# Side-chain replacements in an antibody Fv against a Streptomyces PqqD family protein

The target, a PqqD family protein from Streptomyces: MGAKIQRSFDVRTDVATGSVLLVKGLDAYELDGVGAKVWTLCDGSNDVDQIADIVSSEYQVDRGVVLNDVTAFVASMLKAGLLEG

The starting Fv, numbered sequentially along each chain: VH: EVQLQESGPSLVKPSQTLSLTCSVTGDYIYMHDWSWIRKFPGNKLEYMGYIEVDGNTYYHPSLKSRISITRDTSKNQYYLQLNSVTTEDTATYYCARFTLDYWGQGTSVTVSS VL: DIVLTQSPATLSVTPGDSVSLSCRASQSVGNKLHWYQQKSHESPRLLIKYTKFRASGIPSRFSGSGSGTDFTLSINSVETEDFGMYFCQQSNSFPFTFGGGTKLEIK

Modelled complex:
């Protein structure tokens, strides 16, 4: 069981047409597609493996491919301080 | 780094179908939503439509009867098909990620007899 | 469809001048107004998202402001690489639409 992934409390989330806008201080990040879905799953309830299972099932994409991509996405978001885990 | 590249014919005859391919490297197309935009002579830009990760498509109402956007995740490519073209479809065509932070270099298409 | 009207159509300046480009929407787009630069023979380049947020790698001399229907792109101390076309774009309502552009040219 890996660490549960949680959105940082200092990130404001705004819903836009077809995307999600993340605001942290003076910086903004826009997520679309699977990245926006992953963001909603980062609520403290899921580790990366569980996120990969949900995404793979919902979008009908090979789990191994999804796990690699979700892992990389979450790592970049952790480095940017947008996620905690 | 994310790169997009359009490919297809530079010349299409009126009433034919324009077919373009966008090849994506440095990113997986299933992770994002993807757009087609065109620029007419005179610097007028038109957002043609986009395809979402779940396969849903959204098309400019003026093109809805003629346009199709599809994808092939195994080739990391997505496609534009525009049917029944006229000289008014002469433009530079761009593929771009939905967030419009990455664009292809553009491909010039002329519709002429 | 939301019409975006950019003014002026052409702006002639000397490097070092500061300029403001206007974009007005036919109805409110909230903050969902974005700015792009396009130089000759190049693809559009994202400058500003959601009214005021600079895209990655965009110099701080570019800034955006406004809300609703009235938006401004400001360039503080124009540099020679800044000359070209500037377009605004709204993503509030589909179809997403672009303005007609402002040409920034050397005086």
């Amino acid at each position: 069981m890996g660490a549960k992934i949680q959105r940082s409390f200092d990130v404001r989330t705004d819903v836009a047409t077809g995307s999600v806008l993340l605001v942290k201080g003076l910086d903004a990040y826009e997520l679309d597609g699977v990245g926006a879905k992953v963001w909603t799953l980062c609520d403290g309830s899921n580790d990366v493996d569980q996120i990969a299972d949900i995404v793979s099932s919902e979008y009908q994409v090979d789990r191994g491919v999804v796990l690699n991509d979700v892992t990389a996405f979450v790592a970049s978001m952790l480095k940017a301080g947008l996620l905690e885990g | 780094e994310v790169q997009l590249q359009e490919s297809g014919p530079s010349l299409v005859k009126p009433s034919q179908t324009l077919s373009l391919t966008c090849s994506v490297t440095g990113d997986y197309i299933y992770m994002h939503d993807w757009s087609w935009i065109r620029k007419f002579p005179g610097n007028k830009l038109e957002y043609m439509g986009y395809i979402e990760v779940d396969g849903n498509t959204y098309y400019h109402p003026s093109l809805k009867s003629r346009i199709s956007i599809t994808r092939d995740t195994s080739k990391n490519q997505y496609y534009l098909q525009l049917n029944s073209v006229t000289t008014e479809d002469t433009a530079t065509y761009y593929c771009a990620r939905f967030t419009l932070d990455y664009w292809g270099q553009g491909t010039s298409v002329t519709v002429s007899s | 469809d939301i019409v975006l009207t950019q003014s002026p159509a052409t702006l002639s300046v000397t490097p070092g001048d500061s300029v403001s480009l206007s974009c007005r929407a036919s109805q409110s787009v909230g903050n969902k107004l974005h700015w792009y630069q396009q130089k000759s023979h190049e693809s559009p380049r994202l400058l500003i998202k959601y009214t005021k947020f600079r895209a990655s790698g965009i110099p701080s001399r570019f800034s955006g402001s406004g809300s609703g229907t009235d938006f401004t792109l400001s360039i503080n101390s124009v540099e020679t690489e800044d000359f070209g076309m500037y377009f605004c774009q709204q993503s509030n309502s589909f179809p997403f639409t672009f303005g007609g552009g402002t040409k920034l040219e050397i005086k």

All structures here are computed models, so every effect on binding is a prediction, not a measurement.

## Heavy Val53→Thr + light Asn92→Asp

The first step combines heavy Val53→Thr, in CDR-H2, with light Asn92→Asp, in CDR-L3, and comes out ahead of the starting design in the prediction. Threonine resembles valine in shape but adds a hydroxyl. It keeps the contacts with target Gly33 and Tyr59 and also reaches target Val34. Light Asp92 retains the backbone hydrogen bond to target Thr17. Neither replacement can be credited alone, and both enter the baseline.

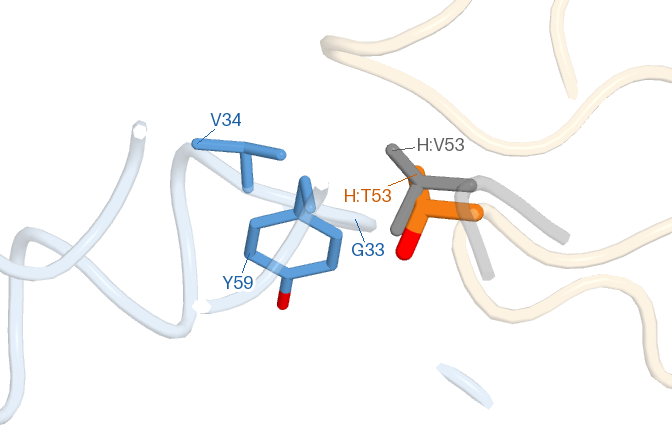
Heavy Val53→Thr beside target Gly33, Val34 and Tyr59, with the old side chain gray, the new one orange and the target's residues blue. In every panel, a dashed line is a polar contact in that particular model; a bond that most other predictions lack is treated as absent in the text.

## Heavy Thr53→Arg + light Lys49→Asp

Heavy Thr53→Arg with light Lys49→Asp, a framework replacement, comes out far behind in the prediction. The Fv adopts a different pose. Heavy Arg53 leaves target Gly33, Val34 and Tyr59 for a salt bridge with target Asp10. Light position 49 exchanges its salt bridge to target Glu30 for one to Arg12, but sits near the negative charge of target Asp14. The bulky arginine, the reversed charge or both may disfavor the original pose, and the baseline stands.

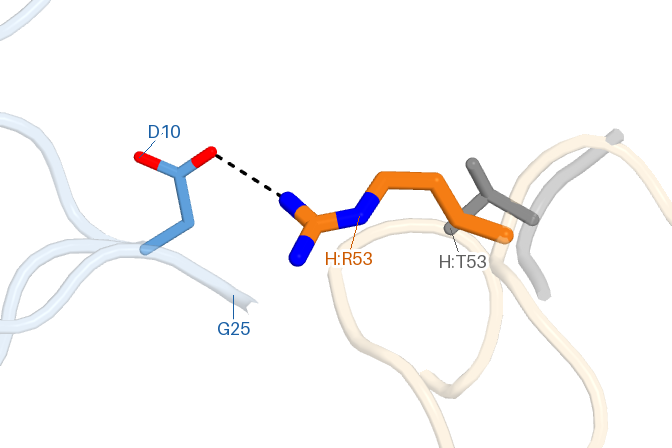
Heavy Thr53→Arg with target Asp10 and Gly25, the old binder laid onto the new pose.

## Heavy Tyr30→Lys

With heavy Tyr30→Lys, in CDR-H1, the design falls far behind the baseline in the prediction. The tyrosine lies against target Val34, Val61, Val65 and Val66 and hydrogen-bonds to target Asp69. The lysine variant cannot be placed reliably, so its contacts are unknown. Lysine could in principle pair with the aspartate, but a flexible, charged chain is probably a poor substitute for a ring among valines. Tyrosine stays.

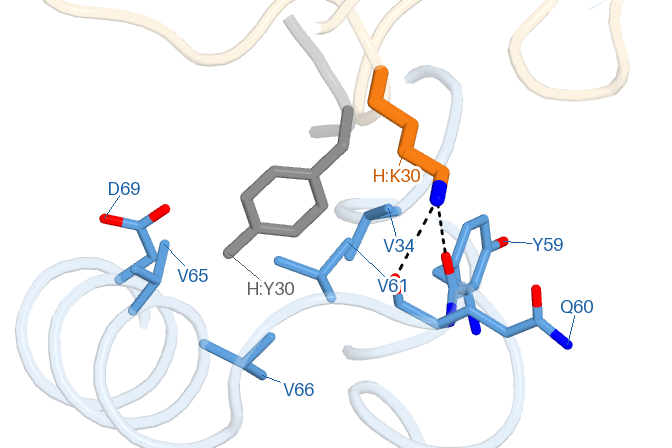
Heavy Tyr30→Lys with target Val34, Tyr59, Gln60, Val61, Val65, Val66 and Asp69.

## Light Gly30→Asn

Light Gly30→Asn, in CDR-L1, comes out about level with the baseline in the prediction. Neither residue touches the target consistently, which probably explains why the added amide matters so little. The baseline keeps glycine.

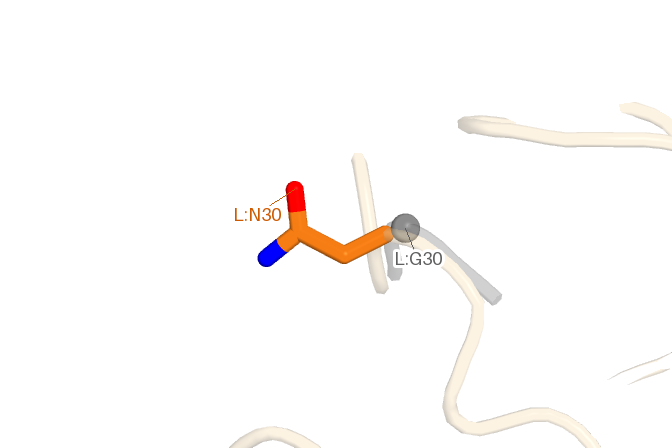
Light Gly30→Asn, with no target residue close enough to be drawn.

## Heavy Tyr28→Glu

The replacement heavy Tyr28→Glu, in CDR-H1, puts the design far behind in the prediction. Tyr28 rests against Asp69 on a target helix, whereas the glutamate variant has no dependable modeled position on the target. Repulsion between neighboring carboxylates is a plausible cause, though it cannot be confirmed from contacts. The replacement is dropped.

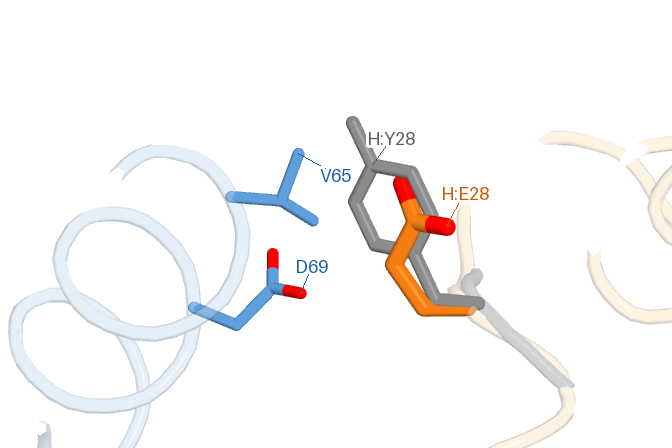
Heavy Tyr28→Glu near target Val65 and Asp69, the variant laid onto the earlier design's pose.

## Heavy Thr99→Gln + light Ser91→Leu

When heavy Thr99→Gln, in CDR-H3, joins light Ser91→Leu, in CDR-L3, the variant comes out far behind in the prediction. Heavy Thr99 fits against target Glu30 and Asp32. Glutamine stays against Glu30 and hydrogen-bonds to Asp32, which heavy Asp33 now also presses against. Light position 91 only grazes target Thr17 with either side chain. These contacts do not explain so large a loss, although either larger residue might crowd its surroundings. Neither is retained.

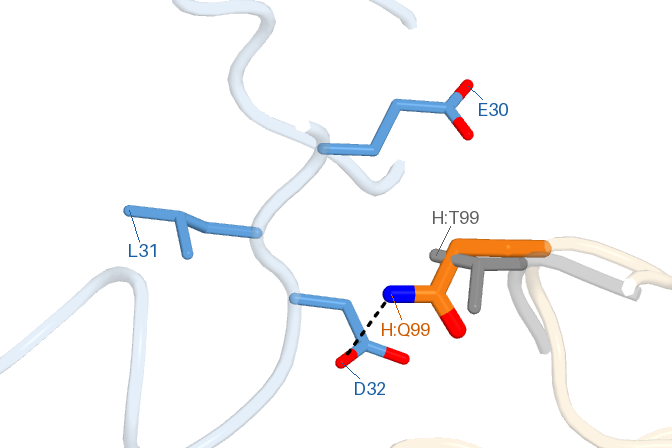
Heavy Thr99→Gln beside target Glu30, Leu31 and Asp32.

## Heavy Thr99→Ser

On its own, heavy Thr99→Ser comes out behind in the prediction. Serine keeps the hydroxyl but lacks threonine's methyl group, and it loses target Asp32 while only brushing Glu30. The compact, branched shape of threonine seems to fill this space in a way that a hydroxyl alone cannot. The baseline is unchanged.

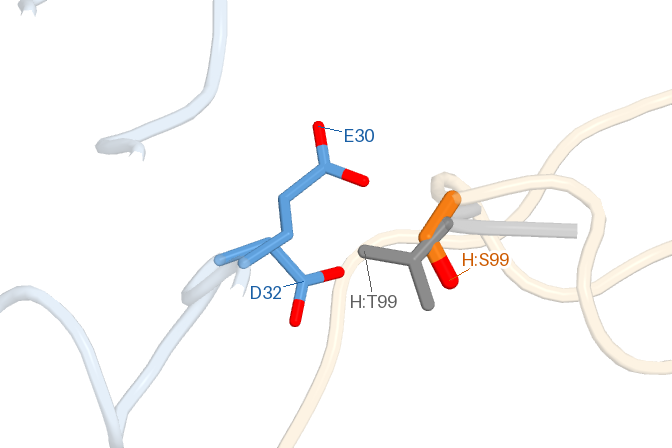
Heavy Thr99→Ser beside target Glu30 and Asp32.

## Light Lys32→Tyr + light Phe53→Trp

Light Lys32→Tyr in CDR-L1 and light Phe53→Trp in CDR-L2 together land far behind in the prediction. Tyrosine meets target Ala16 as lysine does, and tryptophan covers the same target Val23, Leu26, Asp27 and Ala28 as phenylalanine. The contacts therefore leave the result unexplained. Losing a positive charge near an acidic surface could contribute, as could the larger ring, but both are conjecture. The pair is set aside.

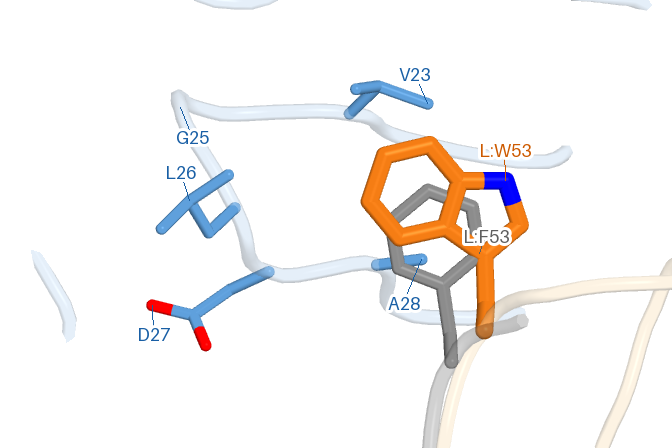
Light Phe53→Trp with target Val23, Gly25, Leu26, Asp27 and Ala28.

## Heavy Asp33→Phe

The prediction places heavy Asp33→Phe, in CDR-H1, ahead of the baseline. The aspartate makes a backbone hydrogen bond to target Asp32 but also brings two negative charges together. Phenylalanine preserves the bond, removes the charge and lays its ring against target Gly18 and Gly33, loop residues whose lack of side chains leaves room for a flat group. Relief of repulsion and the added packing probably both help, even though heavy Thr53 loses touch with target Val34. This variant becomes the baseline.

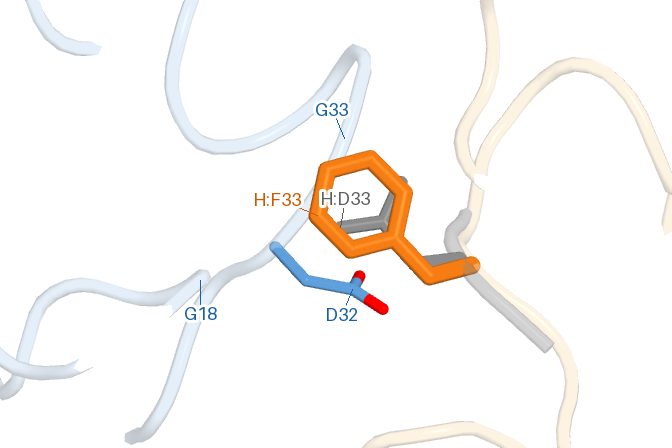
Heavy Asp33→Phe with target Gly18, Asp32 and Gly33.

## Heavy Tyr28→Ser + heavy Phe33→Tyr

Heavy Tyr28→Ser + heavy Phe33→Tyr, both in CDR-H1, comes out ahead in the prediction. In the baseline, heavy Tyr28 leans on target Val65 and Asp69, and serine trades that packing for a hydrogen bond to Asp69. A small neutral donor suits a carboxylate, which supports the idea that glutamate's difficulty here is its charge. Heavy Tyr33 keeps phenylalanine's contacts with target Gly18 and Gly33 and the backbone bond to Asp32, while heavy Thr53 slips away from target Gly33. The new hydrogen bond is a possible source of the gain, but the replacements are not tested separately. Both are carried forward.

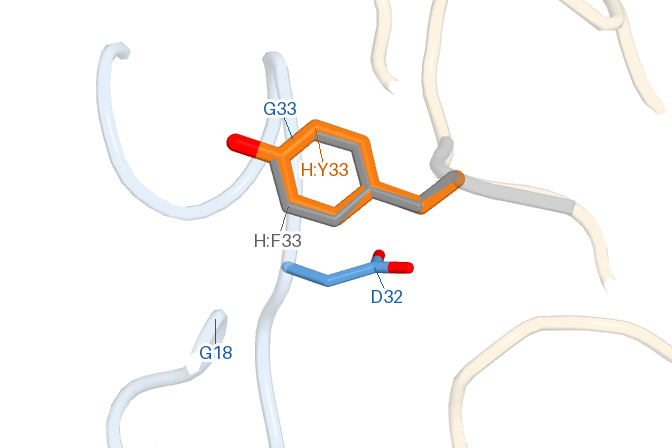
Heavy Phe33→Tyr with target Gly18, Asp32 and Gly33.

## Light Tyr50→Thr + light Asp92→Met

Pairing light Tyr50→Thr, in CDR-L2, with light Asp92→Met leaves the design behind in the prediction. Light Tyr50 spans target Ala16, Leu21 and Glu30 and hydrogen-bonds to Ser19 and Glu30, all strand residues. The shorter threonine retains only Leu21. Light Met92 loses the backbone bond to target Thr17 and hardly meets that residue. Target Asp14 gains a hydrogen bond from light Asn31 and a salt bridge from light Lys32, apparently too little to compensate. The baseline holds.

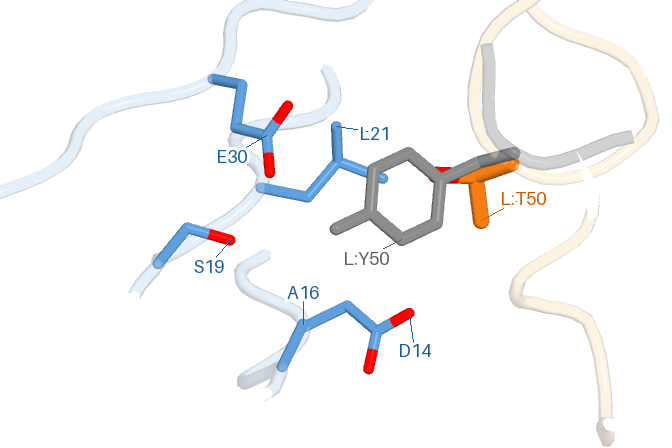
Light Tyr50→Thr with target Asp14, Ala16, Ser19, Leu21 and Glu30.

## Heavy His32→Gln + light Tyr50→Trp

Heavy His32→Gln, in CDR-H1, combined with light Tyr50→Trp comes out far behind in the prediction. The histidine sits against target Asp32 and hydrogen-bonds to it, whereas glutamine makes only glancing contact. Heavy Thr99 also loses that aspartate, although heavy Tyr33 moves against it. Light Trp50 covers target Asp14, Ala16 and Leu21 but lacks tyrosine's hydroxyl and its bonds to Ser19 and Glu30. Both positions give up polar contacts, so either may drive the loss, and neither replacement is kept.

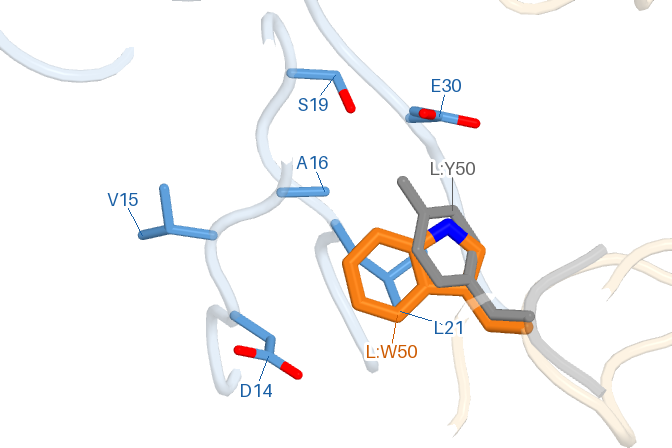
Light Tyr50→Trp with target Asp14, Val15, Ala16, Ser19, Leu21 and Glu30.

## Heavy Tyr30→Leu

Heavy Tyr30→Leu trails far behind the baseline in the prediction. Leucine still meets target Val34, Val61 and Val66, but neither touches nor hydrogen-bonds to Asp69. New contacts appear nearby: heavy Met31 forms a backbone bond with target Gly35 and reaches target Phe73, and heavy Thr53 regains target Val34. Taken with the lysine result, this suggests that the site needs both a nonpolar body and a polar tip that reaches Asp69. Tyrosine supplies both and remains.

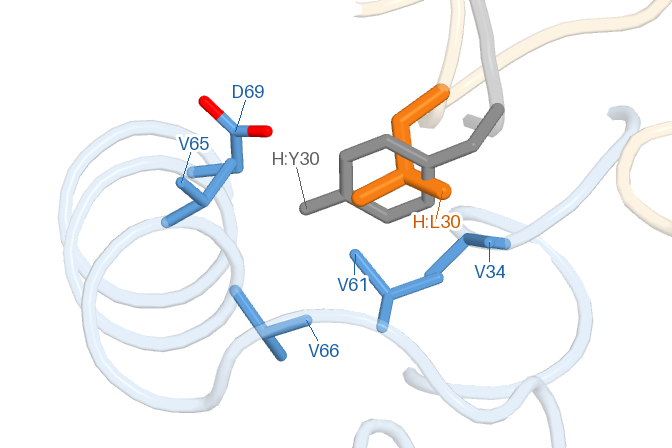
Heavy Tyr30→Leu with target Val34, Val61, Val65, Val66 and Asp69.

## Heavy His32→Lys + light Asp92→Ala

With heavy His32→Lys + light Asp92→Ala, the design comes out behind in the prediction. Despite its complementary charge, lysine only skims target Asp32 and loses histidine's hydrogen bond. Light Ala92 preserves the backbone bond to target Thr17. Elsewhere, heavy Tyr33 gains contact with target Asp32 and heavy Thr53 with target Gly33, but heavy Thr99 loses Asp32 and light Tyr50 loses its bond to target Ser19. The resemblance to the glutamine variant hints that histidine's shape matters, though neither step isolates it. The baseline is retained.

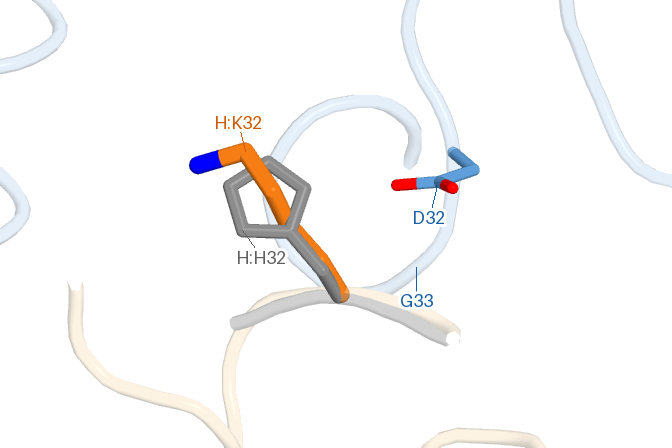
Heavy His32→Lys beside target Asp32 and Gly33.

## Heavy Thr53→Asn + light Phe53→Met

The prediction puts heavy Thr53→Asn + light Phe53→Met behind the baseline. Heavy Asn53 keeps target Tyr59 and adds Gly33. Light Met53, however, holds only target Ala28, giving up Val23, Leu26 and Asp27, and light Tyr50 loses its bond to target Ser19. A narrow, flexible chain probably covers this largely nonpolar patch less well than a ring, although the asparagine may also contribute. Neither replacement is adopted.

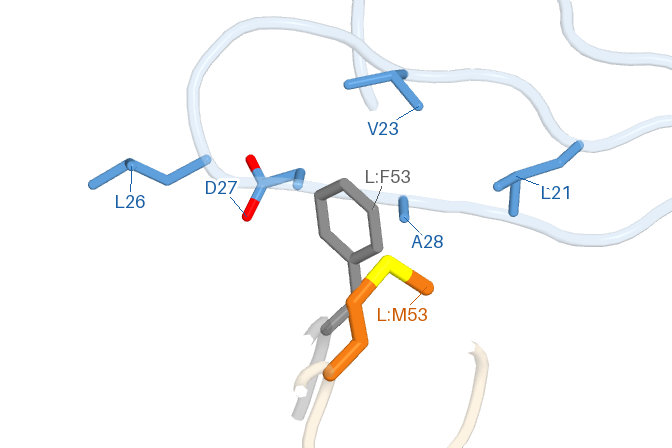
Light Phe53→Met with target Leu21, Val23, Leu26, Asp27 and Ala28.

## The resulting design and what the target favors

The best design carries heavy Tyr28→Ser + heavy Asp33→Tyr + heavy Val53→Thr + light Asn92→Asp. It comes out far ahead of the starting Fv in the prediction, with a confidently modeled interface.

Its sequence: VH: EVQLQESGPSLVKPSQTLSLTCSVTGDSIYMHYWSWIRKFPGNKLEYMGYIETDGNTYYHPSLKSRISITRDTSKNQYYLQLNSVTTEDTATYYCARFTLDYWGQGTSVTVSS VL: DIVLTQSPATLSVTPGDSVSLSCRASQSVGNKLHWYQQKSHESPRLLIKYTKFRASGIPSRFSGSGSGTDFTLSINSVETEDFGMYFCQQSDSFPFTFGGGTKLEIK

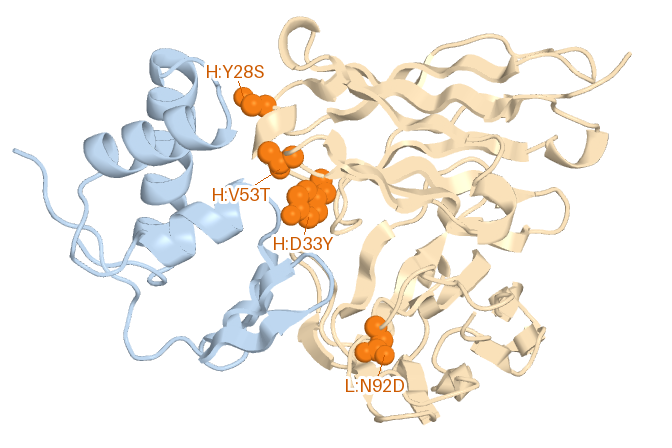
The whole final complex, with the target pale blue, the binder pale orange and the side chains that differ from the start as orange spheres.

On the target's helical side, the predictions favor tyrosine at heavy 30, covering the valines and bonding to Asp69, and accommodate a small neutral donor at heavy 28. Heavy Met31 adds a backbone bond to target Val34, and heavy Thr53 meets target Tyr59. Around target Asp32, they favor an uncharged aromatic ring at heavy 33, lying against Gly18 and Gly33, and threonine at heavy 99. Histidine at heavy 32 also appears preferred, beside the untested heavy Phe98.

Along the target's strands, the evidence comes from paired replacements and is less certain. It points to lysine at light 49 for target Glu30, tyrosine at light 50 for Ser19 and Glu30, and phenylalanine at light 53 for the patch around Val23 and Leu26. Light Asp92 and Phe96 hold target Thr17.

The predictions disfavor acidic side chains facing target Asp32 or Asp69, and replacements that sacrifice the hydrogen bonds of heavy Tyr30 or light Tyr50. Although this surface is acidic, the variants that introduce lysine or arginine all fare worse, so the models appear to reward close fit and well-placed neutral donors more than added positive charge.